Engineer: A lone tryptophan sits on a helix in the site we are considering, on a heavy metal-binding protein from Gemmatimonadota.

The target sequence is MPRQRIHVQLDGLVAVHAVRAVWTALGAVPGVLSAEVTMQGAVLEVEGDLDRPALDAALDAAGVSVRSIRVEARVLPIL

The starting nanobody, numbered sequentially rather than by an antibody scheme, is EVQLVESGGGVVQPGGSLRLSCVASRISFGLSSMAWYRQTPGNQRDWLATIFGFGPTKYADSVKGRFTVSRDNAKNTVYLQMNSLRPEDTALYYCRDSFSEYWGQGTLVTVSS

Predicted structure:
């Protein structure tokens, strides 16, 4: 199955409680297998296509929104 | 790059239990998720479970209800508790964080009667 690394810039990520809420939101998004979260945004590892409406809805509940998305050009090998 | 060392593999009978450990070389609480995979010869690595920052977990359907992932941040360690083991769970088990580009050697689990 194809996997993608997706870089997400976030608005509204201004405090530690927002970071915790983002982690909860990411756990609810279908297909997200792993993630890294910083004060600048998130990097997601997704199986298949990113469900952008699900991501937007989950992040909105956390008080943050997507500023931009970049799909990394190289698919990481799973060997 | 994060160094991850898997341990706790061994030989168990069907229905048995085993707990795997994954020790990380860096402290990254709340910044990255940790995940478990397994691989049989000739196949791609299968994702099994992820523990996200601050505790949310996800599981593959094949292990849901039998495996539990957990984290002890004070020890920089992630665990995979495996219960009700079956012969098809025989595999090389790996842990990985979201930063790692490479796989370690893994820990071997053999379930045989």

Analyst: Every structure and binding effect here is a prediction from computer-modelled interfaces, not a measurement. Each candidate is made from the best design so far, the reference, and compared with it.

Engineer: What's the binding verdict on the nanobody swaps Ser33Asp/Phe54Gly?

Analyst: Unfavorable: much weaker predicted binding. In the reference, Ser33 in CDR1 rests against target Trp23 and Ser34 and hydrogen-bonds to the backbone of target Ala35. Phe54 in CDR2 covers target Arg20 and Trp23. The candidate has no reliable placement. Crowding a charge against the strand or removing the aromatic ring could each be responsible.

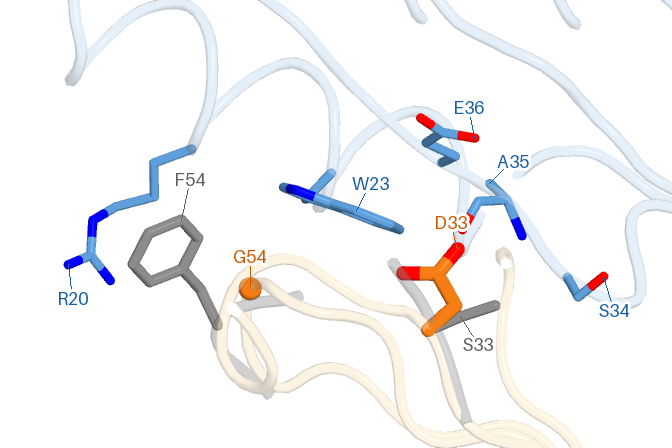
Ser33Asp/Phe54Gly laid onto the reference pose near target Arg20, Trp23 and Ala35, with old side chains gray, new ones orange and target residues blue. Dashes in these pictures mark polar contacts in a single prediction; the description keeps to bonds found in a majority of the models.

Engineer: Does Ser33Leu leave binding increased, decreased or unchanged?

Analyst: Sharply decreased, in the prediction. No dependable binding mode emerges. Leucine is bulkier than serine and lacks its hydroxyl, so it probably cannot fit beside target Trp23 while preserving the bonds to Ala35.

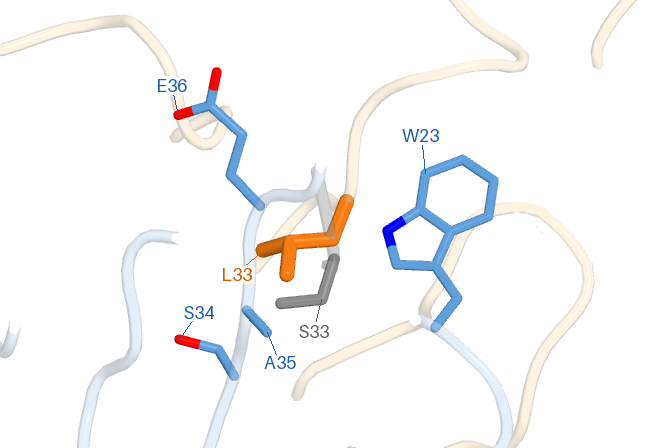
Ser33Leu beside target Trp23, Ser34 and Ala35.

Engineer: Would Gly53Tyr disrupt binding?

Analyst: Yes, predicted binding is severely disrupted. Gly53 lies between the binder's Phe52 and Phe54 in CDR2 and only grazes target Trp23. With tyrosine, the docking becomes uncertain. There may be no room for a ring, or the loop may need a backbone shape that favors glycine.

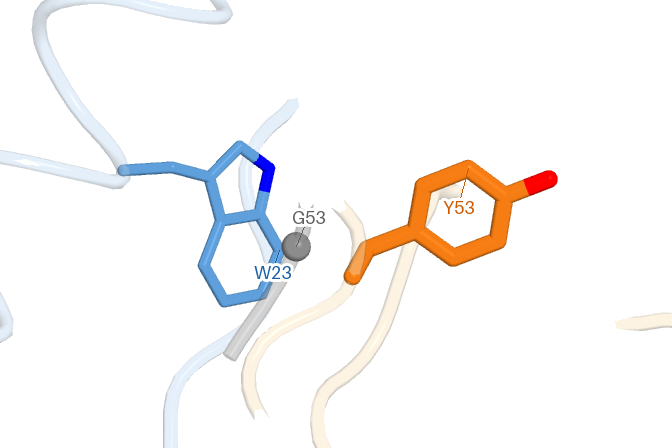
Gly53Tyr with target Trp23.

Engineer: What's the verdict on Lys58Arg?

Analyst: Indifferent: no real change is predicted. Lys58 in CDR2 leans on target Gly27 and hydrogen-bonds to the target backbone at Val29 and Val32. Arginine keeps those bonds and adds one to Gly27, while binder Ser33 and Ser98 lose some packing. Either long, positive side chain seems to suit these carbonyls. Lysine stays.

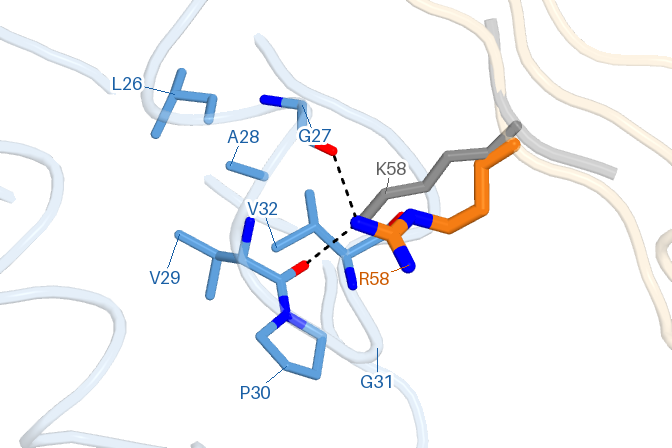
Lys58Arg near target Gly27, Val29 and Val32.

Engineer: How would you classify the effect of Gly30Met?

Analyst: Predicted binding is increased, and this candidate becomes the reference. Glycine and methionine at this CDR1 position make the same backbone hydrogen bond to target Trp23, so the contacts do not explain the gain.

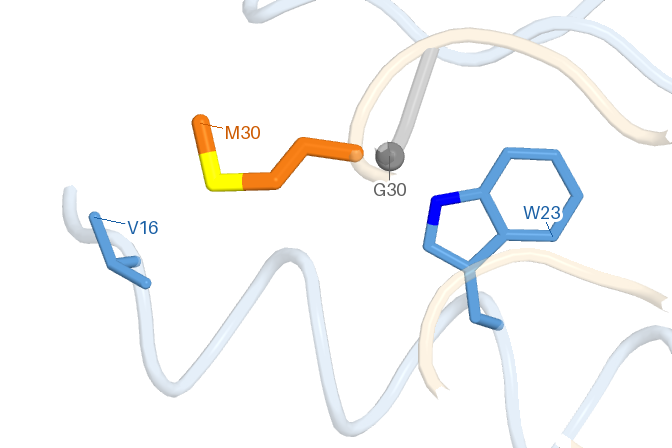
Gly30Met with target Val16 and Trp23.

Engineer: Would Ser32Val disrupt binding?

Analyst: No, modelled binding looks undisturbed. Ser32 in CDR1 brushes target Trp23, Ala35 and Glu36, whereas valine settles against Glu36. A small hydrophobic contact with an acidic residue apparently adds little, and serine stays.

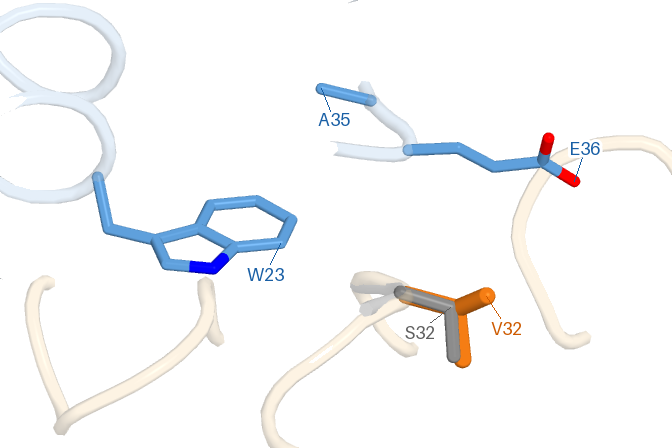
Ser32Val beside target Trp23, Ala35 and Glu36.

Engineer: What's the verdict on Leu31Ile/Ser98Gly?

Analyst: Favorable: stronger predicted binding, and both swaps enter the reference. Position 31 in CDR1 keeps its backbone pairing with target Val37. In CDR3, Ser98 touches and hydrogen-bonds to target Ala35, whereas glycine bonds through its backbone to target Ser34. Neighboring binder Phe99 gains contact with target Ser34 and a backbone bond to Glu36. Binder Arg96 recovers its starting salt bridge with target Glu45, though Lys58 slips off target Gly27. Glycine may let CDR3 lie closer to the strand, but this candidate cannot separate the swaps.

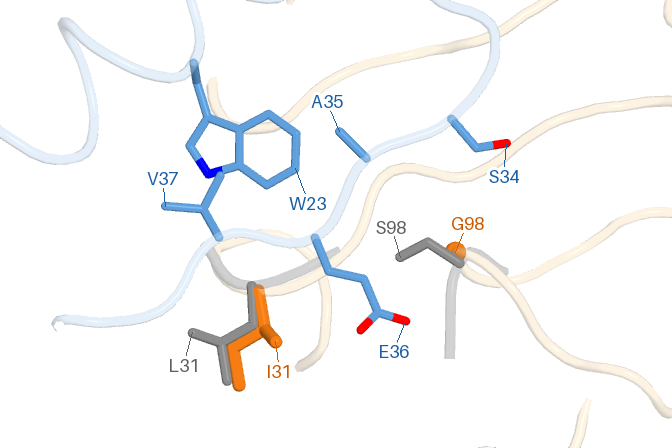
Leu31Ile/Ser98Gly along target Ser34, Ala35, Glu36 and Val37.

Engineer: Is binding increased, decreased or unchanged with Gly53Met?

Analyst: Greatly decreased, by prediction. Glycine's light touch on target Trp23 gives way to a complex with no trustworthy arrangement. A flexible chain fares like tyrosine, suggesting the problem goes beyond rigid rings.

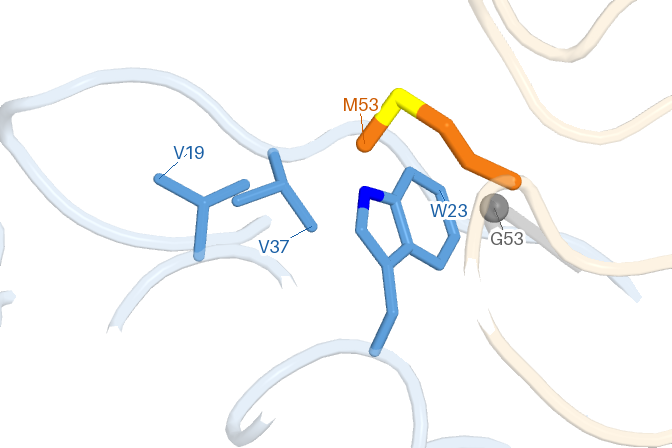
Gly53Met laid onto the reference pose near target Val19, Trp23 and Val37.

Engineer: Would Ser32Gly/Thr50Glu disrupt binding?

Analyst: Yes, computed binding is badly disrupted, and the nanobody sits differently. Position 32 remains at the fringe of the interface. Thr50 in CDR2 nestles against target Leu33 and hydrogen-bonds to its backbone, while glutamate finds no lasting partner. Losing that short hydrogen-bond donor is the likelier cause, although glycine could also loosen CDR1.

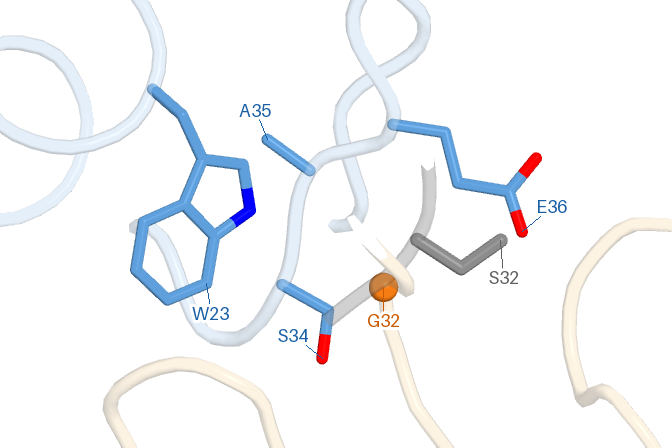
The Ser32Gly swap near target Trp23, Ser34, Ala35 and Glu36.

Engineer: What's the verdict on Gly53Glu?

Analyst: Unfavorable: far weaker predicted binding. Where glycine skims target Trp23, glutamate leaves the nanobody without a convincing placement. Aromatic, hydrophobic and acidic replacements all fare poorly, which points to space or backbone geometry more than charge.

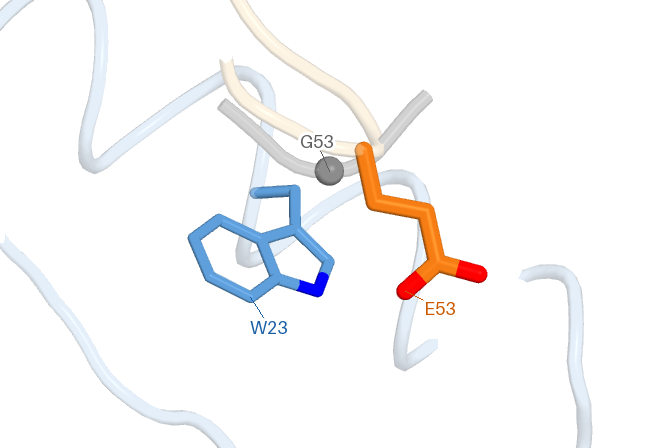
Gly53Glu laid onto the reference pose beside target Trp23.

Engineer: How would you classify the reversal Ile31Leu?

Analyst: Predicted binding is essentially unchanged, so isoleucine stays. The backbone pairing with target Val37 persists, while binder Lys58 regains contact with target Gly27 and loses its bond to Val32. Since either isomer serves, the earlier paired gain probably comes from Ser98Gly.

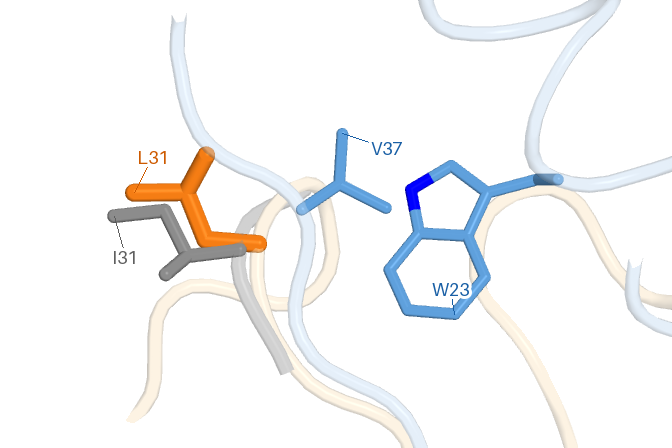
Ile31Leu with target Trp23 and Val37.

Engineer: Would Ser32Asn/Ser33Leu disrupt binding?

Analyst: Yes, a large loss is predicted. The reference's Ser32 hardly engages the target, but Ser33 meets target Trp23 and bonds to the Ala35 backbone. The candidate cannot be placed with confidence. Ser33Leu alone is similarly damaging in the starting design, so it may suffice here, and asparagine's effect is unknown.

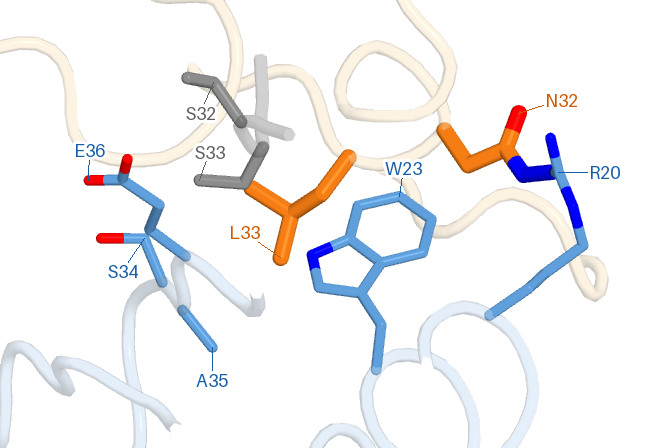
Ser32Asn/Ser33Leu near target Trp23, Ala35 and Glu36.

Engineer: What's the verdict on Phe99Val?

Analyst: Favorable: stronger predicted binding, making this the reference. Phe99 in CDR3 lies across the target strands, from Ser34 to Glu36 and Val43 to Glu45. Valine keeps that packing except at Glu45, retains the backbone bond to Glu36, and adds packing and a backbone bond to target Arg5.

Elsewhere, binder Glu101 gains a salt bridge with target Arg5, framework Arg45 bonds through its backbone to target Arg3, and Lys58 returns to target Gly27. A compact, strand-favoring side chain may let the surfaces approach more closely.

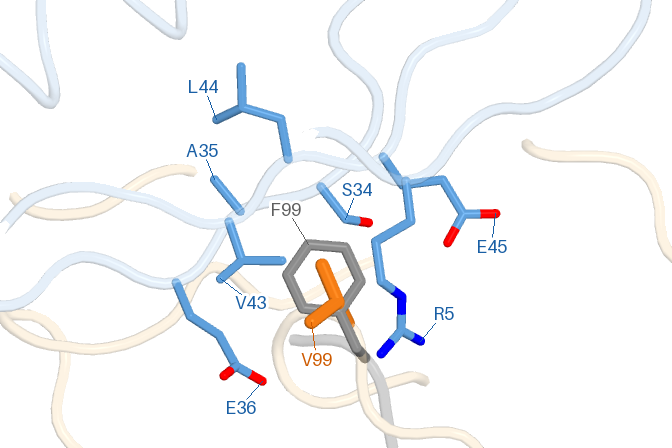
Phe99Val among target Arg5, Ser34, Glu36, Val43 and Glu45.

Engineer: Does Pro56Lys increase binding, decrease it or leave it unchanged?

Analyst: It decreases predicted binding steeply. Pro56 in CDR2 makes only glancing contact with target Trp23 and Thr24, yet the lysine candidate has no credible docking. Those contacts explain little, though proline's rigidity may hold the loop in shape.

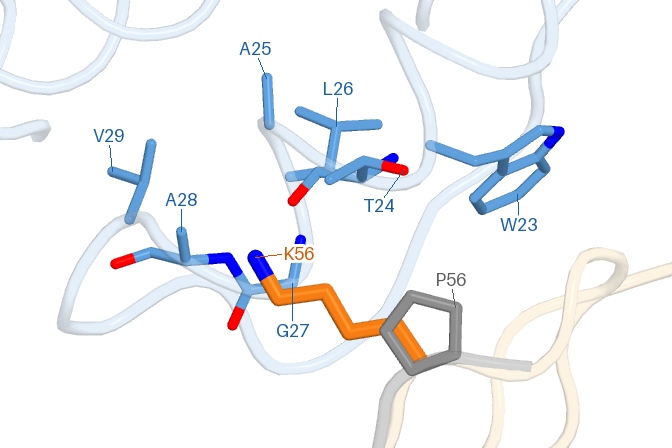
Pro56Lys laid onto the reference pose near target Trp23, Thr24 and Gly27.

Engineer: Would the reversal Met30Gly disrupt binding?

Analyst: No, predicted binding looks undisturbed. The backbone bond to target Trp23 survives. Methionine stays, but its earlier advantage does not show in this background, so it seems dispensable.

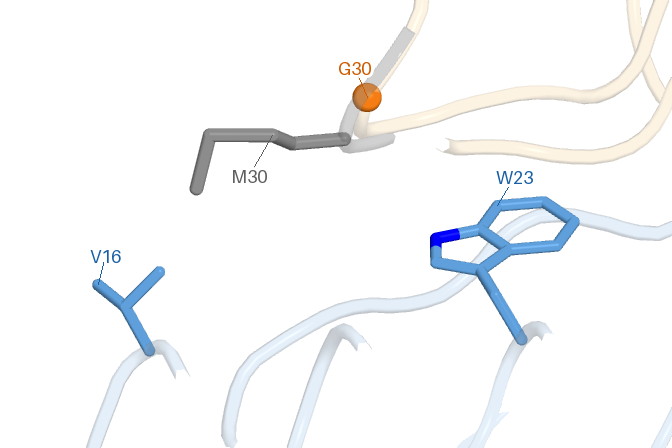
Met30Gly with target Val16 and Trp23.

Engineer: What's the verdict on Gly98Lys?

Analyst: Unfavorable: much weaker binding is expected. In this reference, Gly98 sits lightly against target Ser34, Ala35 and Glu36, and lysine leaves the complex ill-defined. Serine and glycine both fit, so a long, charged chain probably crowds the strand, even with an acidic residue nearby.

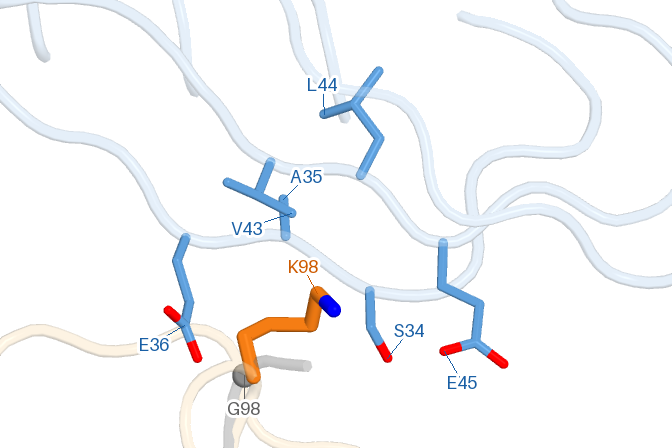
Gly98Lys laid onto the reference pose near target Ser34, Ala35 and Glu36.

Engineer: Which design comes out best overall?

Analyst: The one carrying Gly30Met/Leu31Ile/Ser98Gly/Phe99Val. It is predicted to bind far better than the start, with a confidently modelled interface.

Its sequence is EVQLVESGGGVVQPGGSLRLSCVASRISFMISSMAWYRQTPGNQRDWLATIFGFGPTKYADSVKGRFTVSRDNAKNTVYLQMNSLRPEDTALYYCRDGVSEYWGQGTLVTVSS

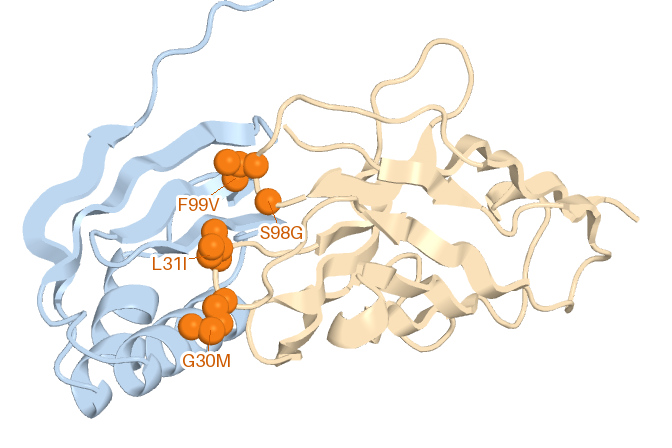
The whole final complex, with the target pale blue, the binder pale orange and side chains that differ from the start as orange spheres.

Engineer: What does this target want from a binder?

Analyst: The predictions favor backbone pairing with its strand, through binder positions 31 and 33 to target Val37 and Ala35, with a small serine at 33. In CDR3 they favor glycine at 98 and compact valine at 99, flanked by salt bridges from Arg96 to target Glu45 and from Glu101 to target Arg5 and Arg74.

The best model also sets aromatic Phe52 and Phe54 against target Trp23, and Trp47 and Thr50 against target Leu33, though no single swap isolates their contributions. Lysine or arginine at binder position 58 suits the target's backbone carbonyls around Val29.

Binder positions 30, 31 and 32 tolerate some variation. The predictions argue against bulk at 33, a long charged chain at 98, replacing Gly53, exchanging Pro56 for lysine and, less certainly, an acid at 50.